# Tracing mutations in a nanobody against a LuxR family transcriptional regulator

The target is a LuxR family transcriptional regulator, or possibly one domain of it: MASITLSIADDHPIVLHSIKLVVERQPLLQLRHVCDSGRELLSALTREPTDLVLTDLTMPAQGGSYDGLALLRAVRAAAPRSRVIVLTAQSNVAMLTKAMQLGALALVGKSDPAKEIIRACMHVYAGATHHLSPAMRKNMEDDRSAHTRDCNLTQKELDVVRLTAMGLSLSEIAMQYRRSVSTVASQKSTAMRKLGVHSTADLIRYATENGLA

The starting nanobody is: QVQLVESGGGLVQAGDSLRLSCAASGRTLLLNVMAWFRQAPGKEREFVAAIDLFVDDTYYADSVRGRFTISKDNAKNTVNLRMNSLKSEDTAIYYCAAVRFIDDDRLSDPSQYDYWGQGTQVTVSS

Co-folded model of the target and the binder:
């Protein structure tokens, strides 16, 4: 019988207990380490790495000074074959995006139904590399919409960004919208400044990564 | 590689019950979803029911909700469809399908499923 080994880490005993109850409902998952700190997690993984690691990002620094991103790096170093899932109450999309960039393969919100932990574990073990629970999907969707508004792009500037990312030249955009080429160039330049990008290649990358194209 | 074999089809009268089974073999570990689809002559394949094998959630088309029940038997590696209160419009070839990864909002899309059985005929006479 195949068994998928799991380590869990959270500094709240109620959360650890809830995870233990949920994991017991999936017979393929075998809970190996139950840790109440990042230090304990790293010690356990050094002795016996597991297939999956489910960890909170926001554990206190007492007695083992790990913030969430530093812990993620340390887990990747100590157990490079382990696949990491983040369980978090964090809604800051920049931090969540950074966690994915550092190697987290899934994000699960603490506000999601507890079964979403099982779904994430099984998907990641099956090969998923960018699993988002429903709360995390909504968070990312809401941020893309808010980021557009927070960047204060006008509709005309947004149109230029999208068409540039689709490969249209300034002349083609100008023709399509009946604007002068100089107007479109100004709109593109203003959009780039508002978005904090410094080249057309970076603009295209930004638009693609943030769902604007 | 996964092979799916349906059984349990047949001819029944309206109001009867019938139980379909889908036996999965091969590399069945980590199948995410198993589902039943059906196809009447001249119509597109339509979603009937699905079970998420990771968390045991079940899903049903509106036309069968309350009449059909999907369940799994881990010991036999099978998924069953119990069909109660059958109607003539339930007449179709019933297909078992499976997939290793699917988003939960795509369960009714047959193009998302990687493995299919050969089908079993269900005929409901009045």
């Amino acid at each position: 019988m195949a068994s998928i080994t799991l380590s869990i880490a959270d500094d709240h005993p109620i959360v650890l207990h809830s995870i233990k109850l949920v994991v017991e409902r999936q017979p393929l998952l075998q809970l190996r380490h139950v840790c109440d700190s990042g230090r304990e997690l790293l010690s356990a993984l050094t002795r016996e790495p597991t297939d999956l690691v489910l960890t909170d990002l926001t554990m206190p620094a007492q007695g083992g000074s790990y913030d969430g991103l530093a812990l993620l790096r340390a887990v990747r170093a100590a157990a490079p074959r382990s696949r990491v899932i983040v369980l978090t109450a964090q809604s800051n999309v920049a931090m969540l995006t950074k966690a994915m960039q550092l190697g987290a393969l899934a994000l699960v919100g603490k506000s999601d139904p507890a079964k979403e932990i099982i779904r994430a574990c099984m998907h990641v073990y099956a090969g998923a590399t960018h699993h988002l629970s429903p709360a995390m999907r909504k968070n990312m969707e809401d941020d893309r919409s808010a980021h557009t508004r927070d960047c204060n792009l006008t509709q005309k500037e947004l149109d230029v960004v999208r068409l540039t990312a689709m490969g249209l030249s300034l002349s083609e955009i100008a023709m399509q919208y009946r604007r002068s080429v100089s107007t479109v160039a100004s709109q593109k330049s203003t959009a780039m400044r508002k978005l904090g990008v410094h080249s057309t290649a970076d603009l295209i990358r930004y638009a693609t990564e943030n769902g604007l194209a | 590689q996964v092979q799916l074999v349906e059984s349990g089809g047949g001819l029944v009268q309206a109001g009867d019950s019938l139980r379909l089974s889908c036996a999965a073999s091969g590399r069945t570990l980590l199948l995410n979803v198993m589902a039943w689809f059906r196809q009447a002559p001249g119509k597109e394949r339509e979603f009937v029911a699905a079970i998420d094998l990771f968390v045991d959630d079940t899903y049903y088309a509106d036309s069968v909700r309350g009449r059909f029940t999907i369940s799994k038997d881990n010991a036999k590696n099978t998924v069953n469809l119990r069909m109660n209160s059958l109607k003539s419009e339930d007449t179709a070839i019933y297909y078992c399908a499976a997939v290793r990864f699917i988003d939960d909002d795509r369960l009714s899309d047959p193009s998302q499923y990687d493995y299919w059985g050969q089908g079993t005929q269900v005929t409901v006479s009045s």

Numbering runs sequentially along each chain, with no antibody scheme. All structures are models, and every outcome comes from a predicted interface score rather than a measured affinity.

The site centers on a target helix carrying Lys115, Ile118, Arg119, Met122 and His123. In the binder's CDR2, Asp52 and Asp57 form salt bridges there, while Phe54 and Val55 supply nonpolar contact. From CDR1, Leu29 and Leu30 cover target Leu28, Tyr125 and Ala126, and Asn32 hydrogen bonds to target His123. From CDR3, Phe101 rests against target His123 and Ala128, and Asp104 pairs with target Arg137.

Each variant is made from the running best and compared with it. Mutated positions always belong to the binder.

## Glutamine 112 to glutamate

Predicted affinity is essentially unchanged, so the starting design stays. Gln112 in CDR3 has no steady partner, while Glu112 makes a backbone hydrogen bond with target Lys156. That bond apparently adds little.

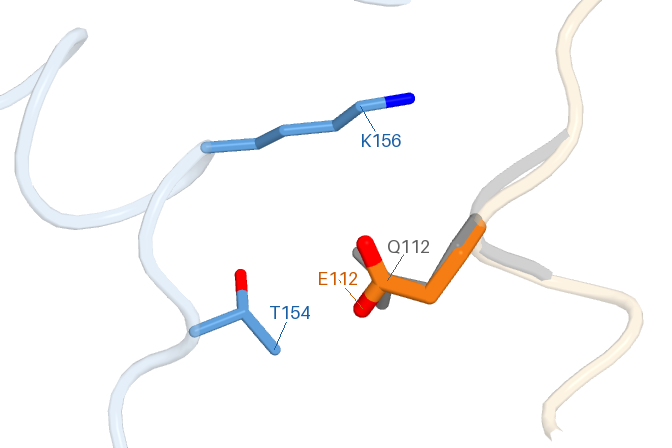
Glutamine 112 to glutamate near target Thr154 and Lys156, with the old binder overlaid on the new pose (old side chain gray, new orange, target blue). Each close-up shows one of several predicted models, with close polar atoms joined by dashes; the discussion ignores those that don't recur across predictions.

## Phenylalanine 101 to serine

This variant is predicted to bind far better and becomes the running best. The ring lay against target His123 and Ala128, whereas serine touches His123 and hydrogen bonds to it. Binder Asn32 switches its hydrogen bond from His123 to the backbone of target Met122, and binder Asp52 gains one to His123. A small polar side chain probably lets the loops settle around the histidine.

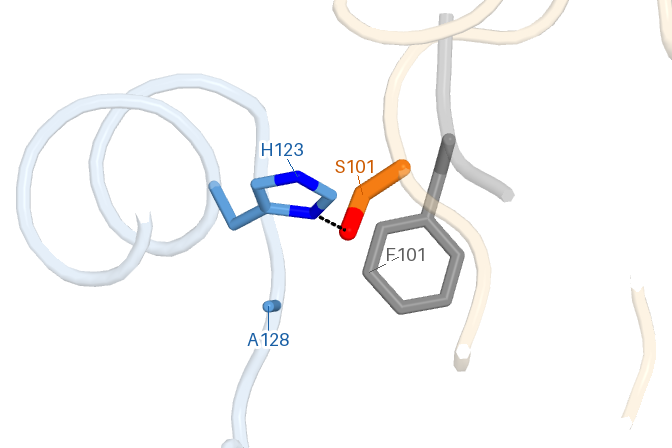
Phenylalanine 101 to serine, with target His123 and Ala128.

## Leucine 29 to phenylalanine, aspartate 57 to tyrosine, serine 101 to aspartate

The modelled interaction gets much weaker, and the variant is dropped. It has no reliable pose, so only the old contacts offer clues. Leu29 merely grazed target Leu28, but Asp57 paired with target Lys115 and Arg119, which neutral tyrosine cannot reproduce. Asp101 also brings a charge where serine met target His123.

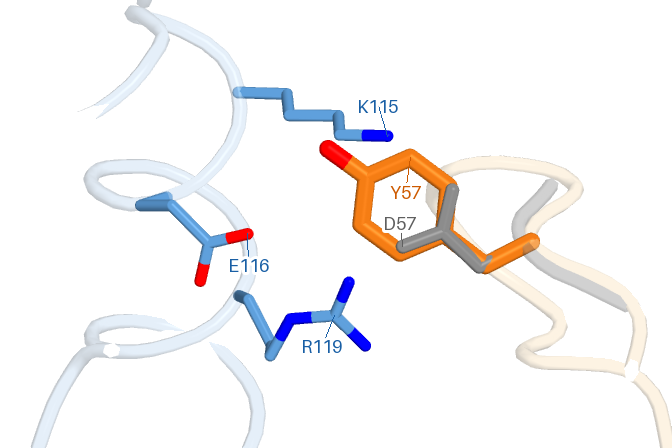
Aspartate 57 to tyrosine, overlaid on the earlier pose, with target Lys115, Glu116 and Arg119.

## Aspartate 52 to tryptophan, aspartate 104 to tyrosine, glutamine 112 to glutamate

This combination is superior by the score, and all three mutations carry forward. Trp52 gives up a salt bridge to target Arg119 and a hydrogen bond to His123, and lies against both instead. Tyr104 likewise trades its salt bridge with target Arg137 for packing. Aromatic faces often suit arginine's flat, charged end, which may explain the gain.

Glu112, which did little alone, just brushes target Thr154. The pose also shifts, so no single mutation can take the credit.

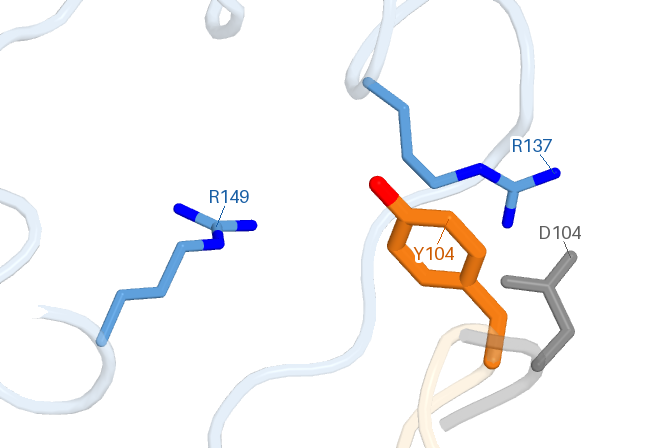
Aspartate 104 to tyrosine, with target Arg137 and Arg149 and the old binder overlaid on the new pose.

## Asparagine 32 to leucine, tryptophan 52 to aspartate, aspartate 57 to lysine

Predicted affinity decreases sharply, with no dependable pose, and the running best stands. Leucine cannot make Asn32's hydrogen bond to target Met122, and position 52 loses its ring. Lys57 would face target Lys115 and Arg119, probably turning attraction into repulsion.

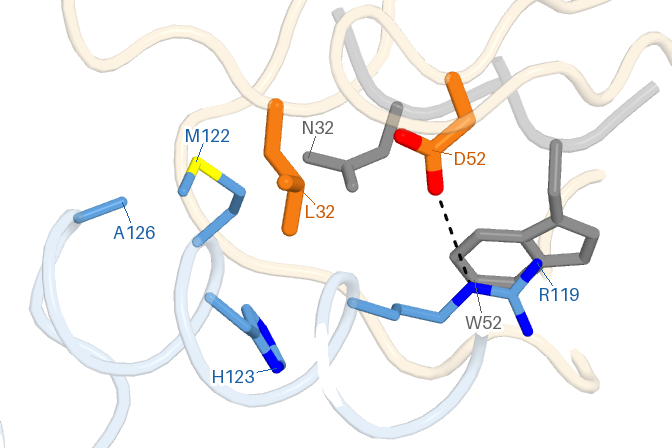
Asparagine 32 to leucine and tryptophan 52 to aspartate, with target Arg119, Met122, His123 and Ala126.

## Phenylalanine 54 to tyrosine

The score is about level, so Phe54 stays. Either ring sits against target Leu28 and Met122, suggesting that the added hydroxyl is tolerated but unused.

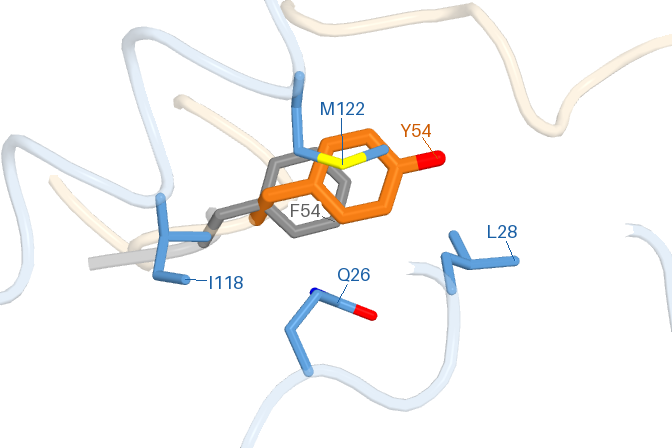
Phenylalanine 54 to tyrosine, with target Gln26, Leu28, Ile118 and Met122.

## Aspartate 103 to tryptophan

The variant is predicted to bind much worse and is discarded. Asp103 in CDR3 touched only target Gln155. Tryptophan reaches a broad patch including target His130, Leu132, Arg137 and Leu158, and hydrogen bonds to the Leu153 backbone. However, the pose shifts: binder Val55 and Asp57 lose packing with target Arg119, and binder Arg27 approaches the like-charged target Arg178. The new contacts may come at the expense of the central fit.

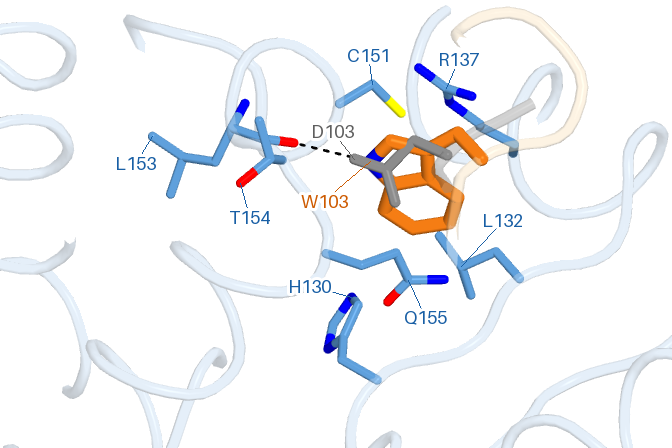
Aspartate 103 to tryptophan, with target residues including His130, Leu132, Arg137 and Gln155.

## Arginine 106 to asparagine

Predicted affinity holds steady, and the mutation is not kept. Arg106 in CDR3 skims target Asn152 and Thr154, while asparagine sits more firmly against Thr154. This position seems peripheral.

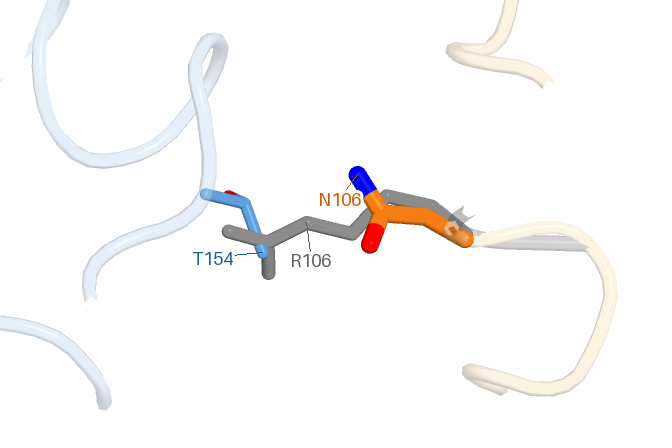
Arginine 106 to asparagine, with target Thr154 and the old binder overlaid on the new pose.

## Phenylalanine 54 to leucine, valine 55 to proline, aspartate 105 to glutamine

These mutations are far inferior by the score and are dropped. The model cannot place the binder with confidence. Leucine removes the ring from target Leu28 and Met122, proline may distort CDR2 beside target Lys115 and Arg119, and glutamine cannot keep Asp105's salt bridge with target Arg149.

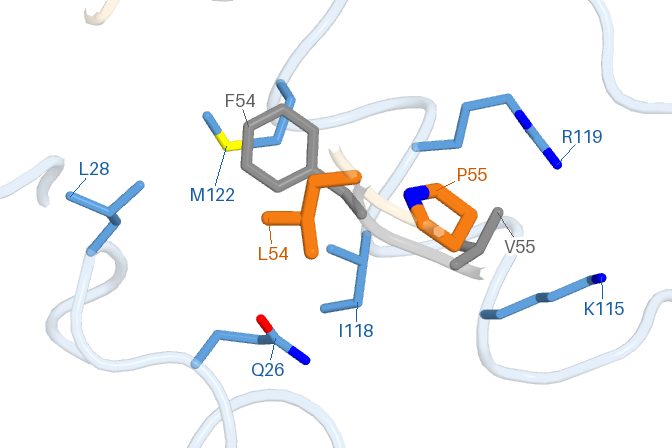
Phenylalanine 54 to leucine and valine 55 to proline, with target residues including Leu28, Lys115, Arg119 and Met122.

## Asparagine 32 to leucine

On its own, this mutation makes the modelled interaction much weaker, so Asn32 stays. Leucine is similar in size and still touches target Met122 and His123, but the hydrogen bond to the Met122 backbone disappears. Binder Trp52 also loses contact with His123. The likely lesson is that covering a backbone polar group without bonding to it is costly.

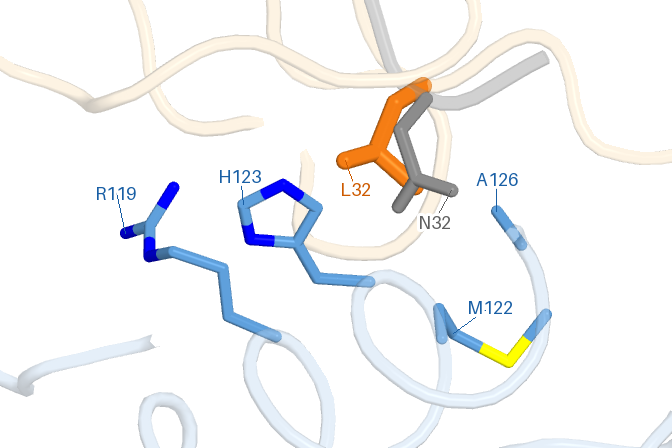
Asparagine 32 to leucine, with target Arg119, Met122, His123 and Ala126.

## Asparagine 32 to glycine, phenylalanine 54 to histidine, aspartate 57 to phenylalanine

Predicted affinity decreases steeply, no trustworthy pose emerges, and the running best is unchanged. Glycine removes the amide that bonded to target Met122, histidine brings polarity to the Leu28 and Met122 patch, and phenylalanine cannot form the salt bridges to target Lys115 and Arg119. Their separate costs are unknown.

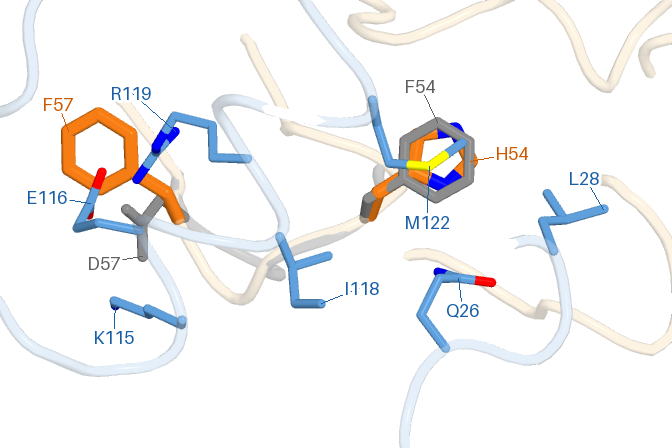
Aspartate 57 to phenylalanine and phenylalanine 54 to histidine, overlaid on the earlier pose, with target residues including Leu28, Lys115, Arg119 and Met122.

## Aspartate 103 to isoleucine

Ile103 is predicted to bind far worse and is rejected. The contact with target Gln155 goes, nothing steady replaces it, and binder Arg100 loses a hydrogen bond to the backbone of target Ala126. These changes hardly explain so large a drop. Together with the tryptophan result, they suggest that this position prefers a small polar or acidic residue.

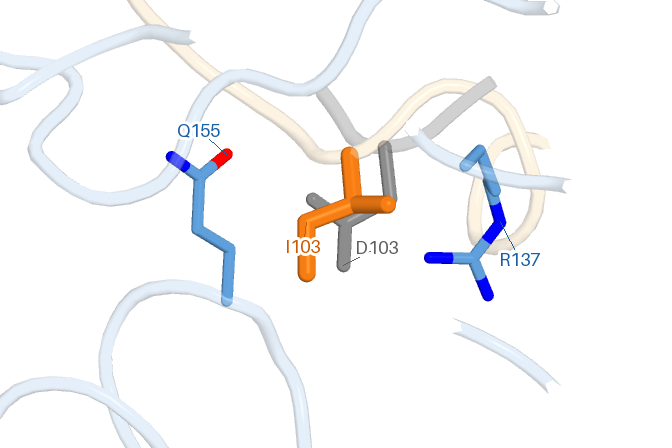
Aspartate 103 to isoleucine, with target Arg137 and Gln155.

## Phenylalanine 54 to asparagine, aspartate 57 to arginine, tyrosine 104 to alanine

The variant is markedly inferior by the score, lacks a credible pose and is set aside. Positions 54 and 104 lose the rings that met target Met122 and Arg137, respectively. Arg57 would put positive charge beside target Lys115 and Arg119. Any of these could contribute.

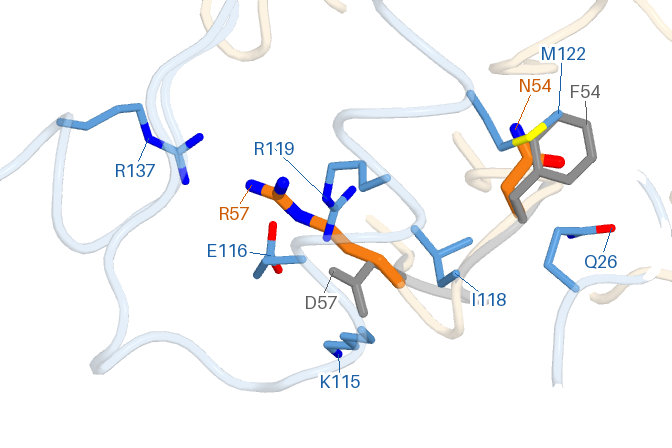
Phenylalanine 54 to asparagine and aspartate 57 to arginine, overlaid on the earlier pose, with target residues including Lys115, Arg119 and Met122.

## Leucine 29 to phenylalanine, phenylalanine 54 to tyrosine, isoleucine 102 to leucine

The modelled interaction gets weaker, and none of these is kept. Phe29 makes only glancing contacts, now including target Tyr125. Tyr54 keeps the old packing, and Leu102 keeps the backbone hydrogen bond with target His123. The contacts do not explain the loss, although Tyr54's neutral result alone points toward the other two mutations.

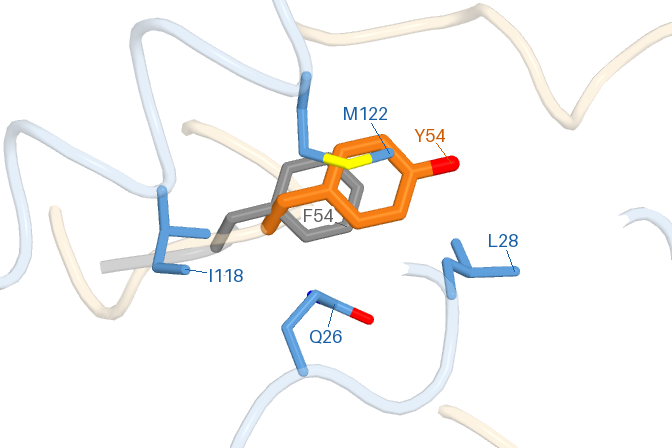
Phenylalanine 54 to tyrosine, with target Gln26, Leu28, Ile118 and Met122.

## Serine 101 to threonine, tyrosine 104 to glycine, aspartate 105 to glutamate

Predicted affinity increases, making this the running best. Thr101 keeps serine's contacts with target His123 and Ala128, adds Ala126 and Gly127, and makes a backbone hydrogen bond with target Lys156.

Gly104 largely lets go of target Arg137. Glu105 moves its salt bridge from target Arg149 to Arg137, despite the nearby target Glu141, and binder Asp103 now pairs with Arg137 too. Removing the ring may give these acids room, but the three effects cannot be separated.

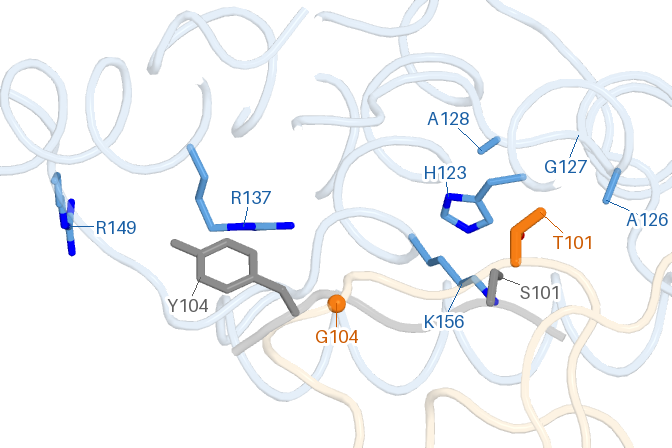
Serine 101 to threonine and tyrosine 104 to glycine, with target residues including His123, Ala128, Arg137 and Lys156.

## Valine 55 to tyrosine, aspartate 57 to asparagine, threonine 101 to valine

This variant is predicted to bind much worse, has no convincing pose and is not kept. Tyrosine may be too large where Val55 fitted against target Lys115, Ile118 and Arg119. The other mutations roughly preserve shape, but remove the charge at 57 and the hydroxyl at 101.

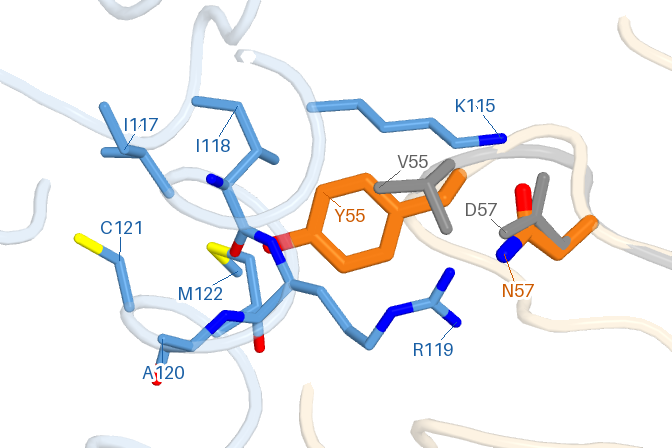
Valine 55 to tyrosine and aspartate 57 to asparagine, overlaid on the earlier pose, with target residues including Lys115, Ile118, Arg119 and Met122.

## The overall best design

The best design carries Trp52, Thr101, Gly104, Glu105 and Glu112. It has a confidently modelled interface and is predicted to bind far better than the start.

Its sequence is: QVQLVESGGGLVQAGDSLRLSCAASGRTLLLNVMAWFRQAPGKEREFVAAIWLFVDDTYYADSVRGRFTISKDNAKNTVNLRMNSLKSEDTAIYYCAAVRTIDGERLSDPSEYDYWGQGTQVTVSS

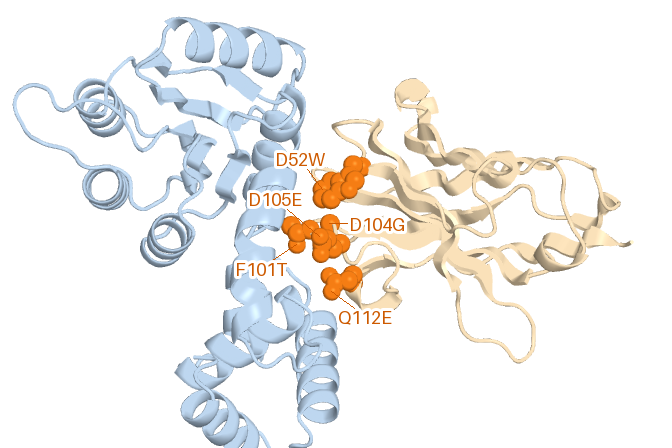
The final complex, with the target pale blue, the binder pale orange and side chains that differ from the start as orange spheres.

## What this target wants from a binder

Around target Met122 and His123, the predictions favor a hydrogen-bonding asparagine at binder position 32 and a small hydroxyl-bearing residue at 101. Single mutations support both Asn32 and the move from phenylalanine to serine. Target Leu28 and Met122 accept phenylalanine or tyrosine at 54.

Along target Lys115 and Arg119, the favored arrangement is tryptophan at 52, compact valine at 55 and aspartate at 57. Every variant replacing Asp57 loses its reliable pose, though each carries other mutations too. Near target Arg137, the best model uses acids at 103 and 105 with glycine between them. Positions 106 and 112 appear to matter less.

The predictions argue against leucine at 32, phenylalanine at 101, bulky hydrophobic residues at 103 and, less directly, losing the negative charge at 57.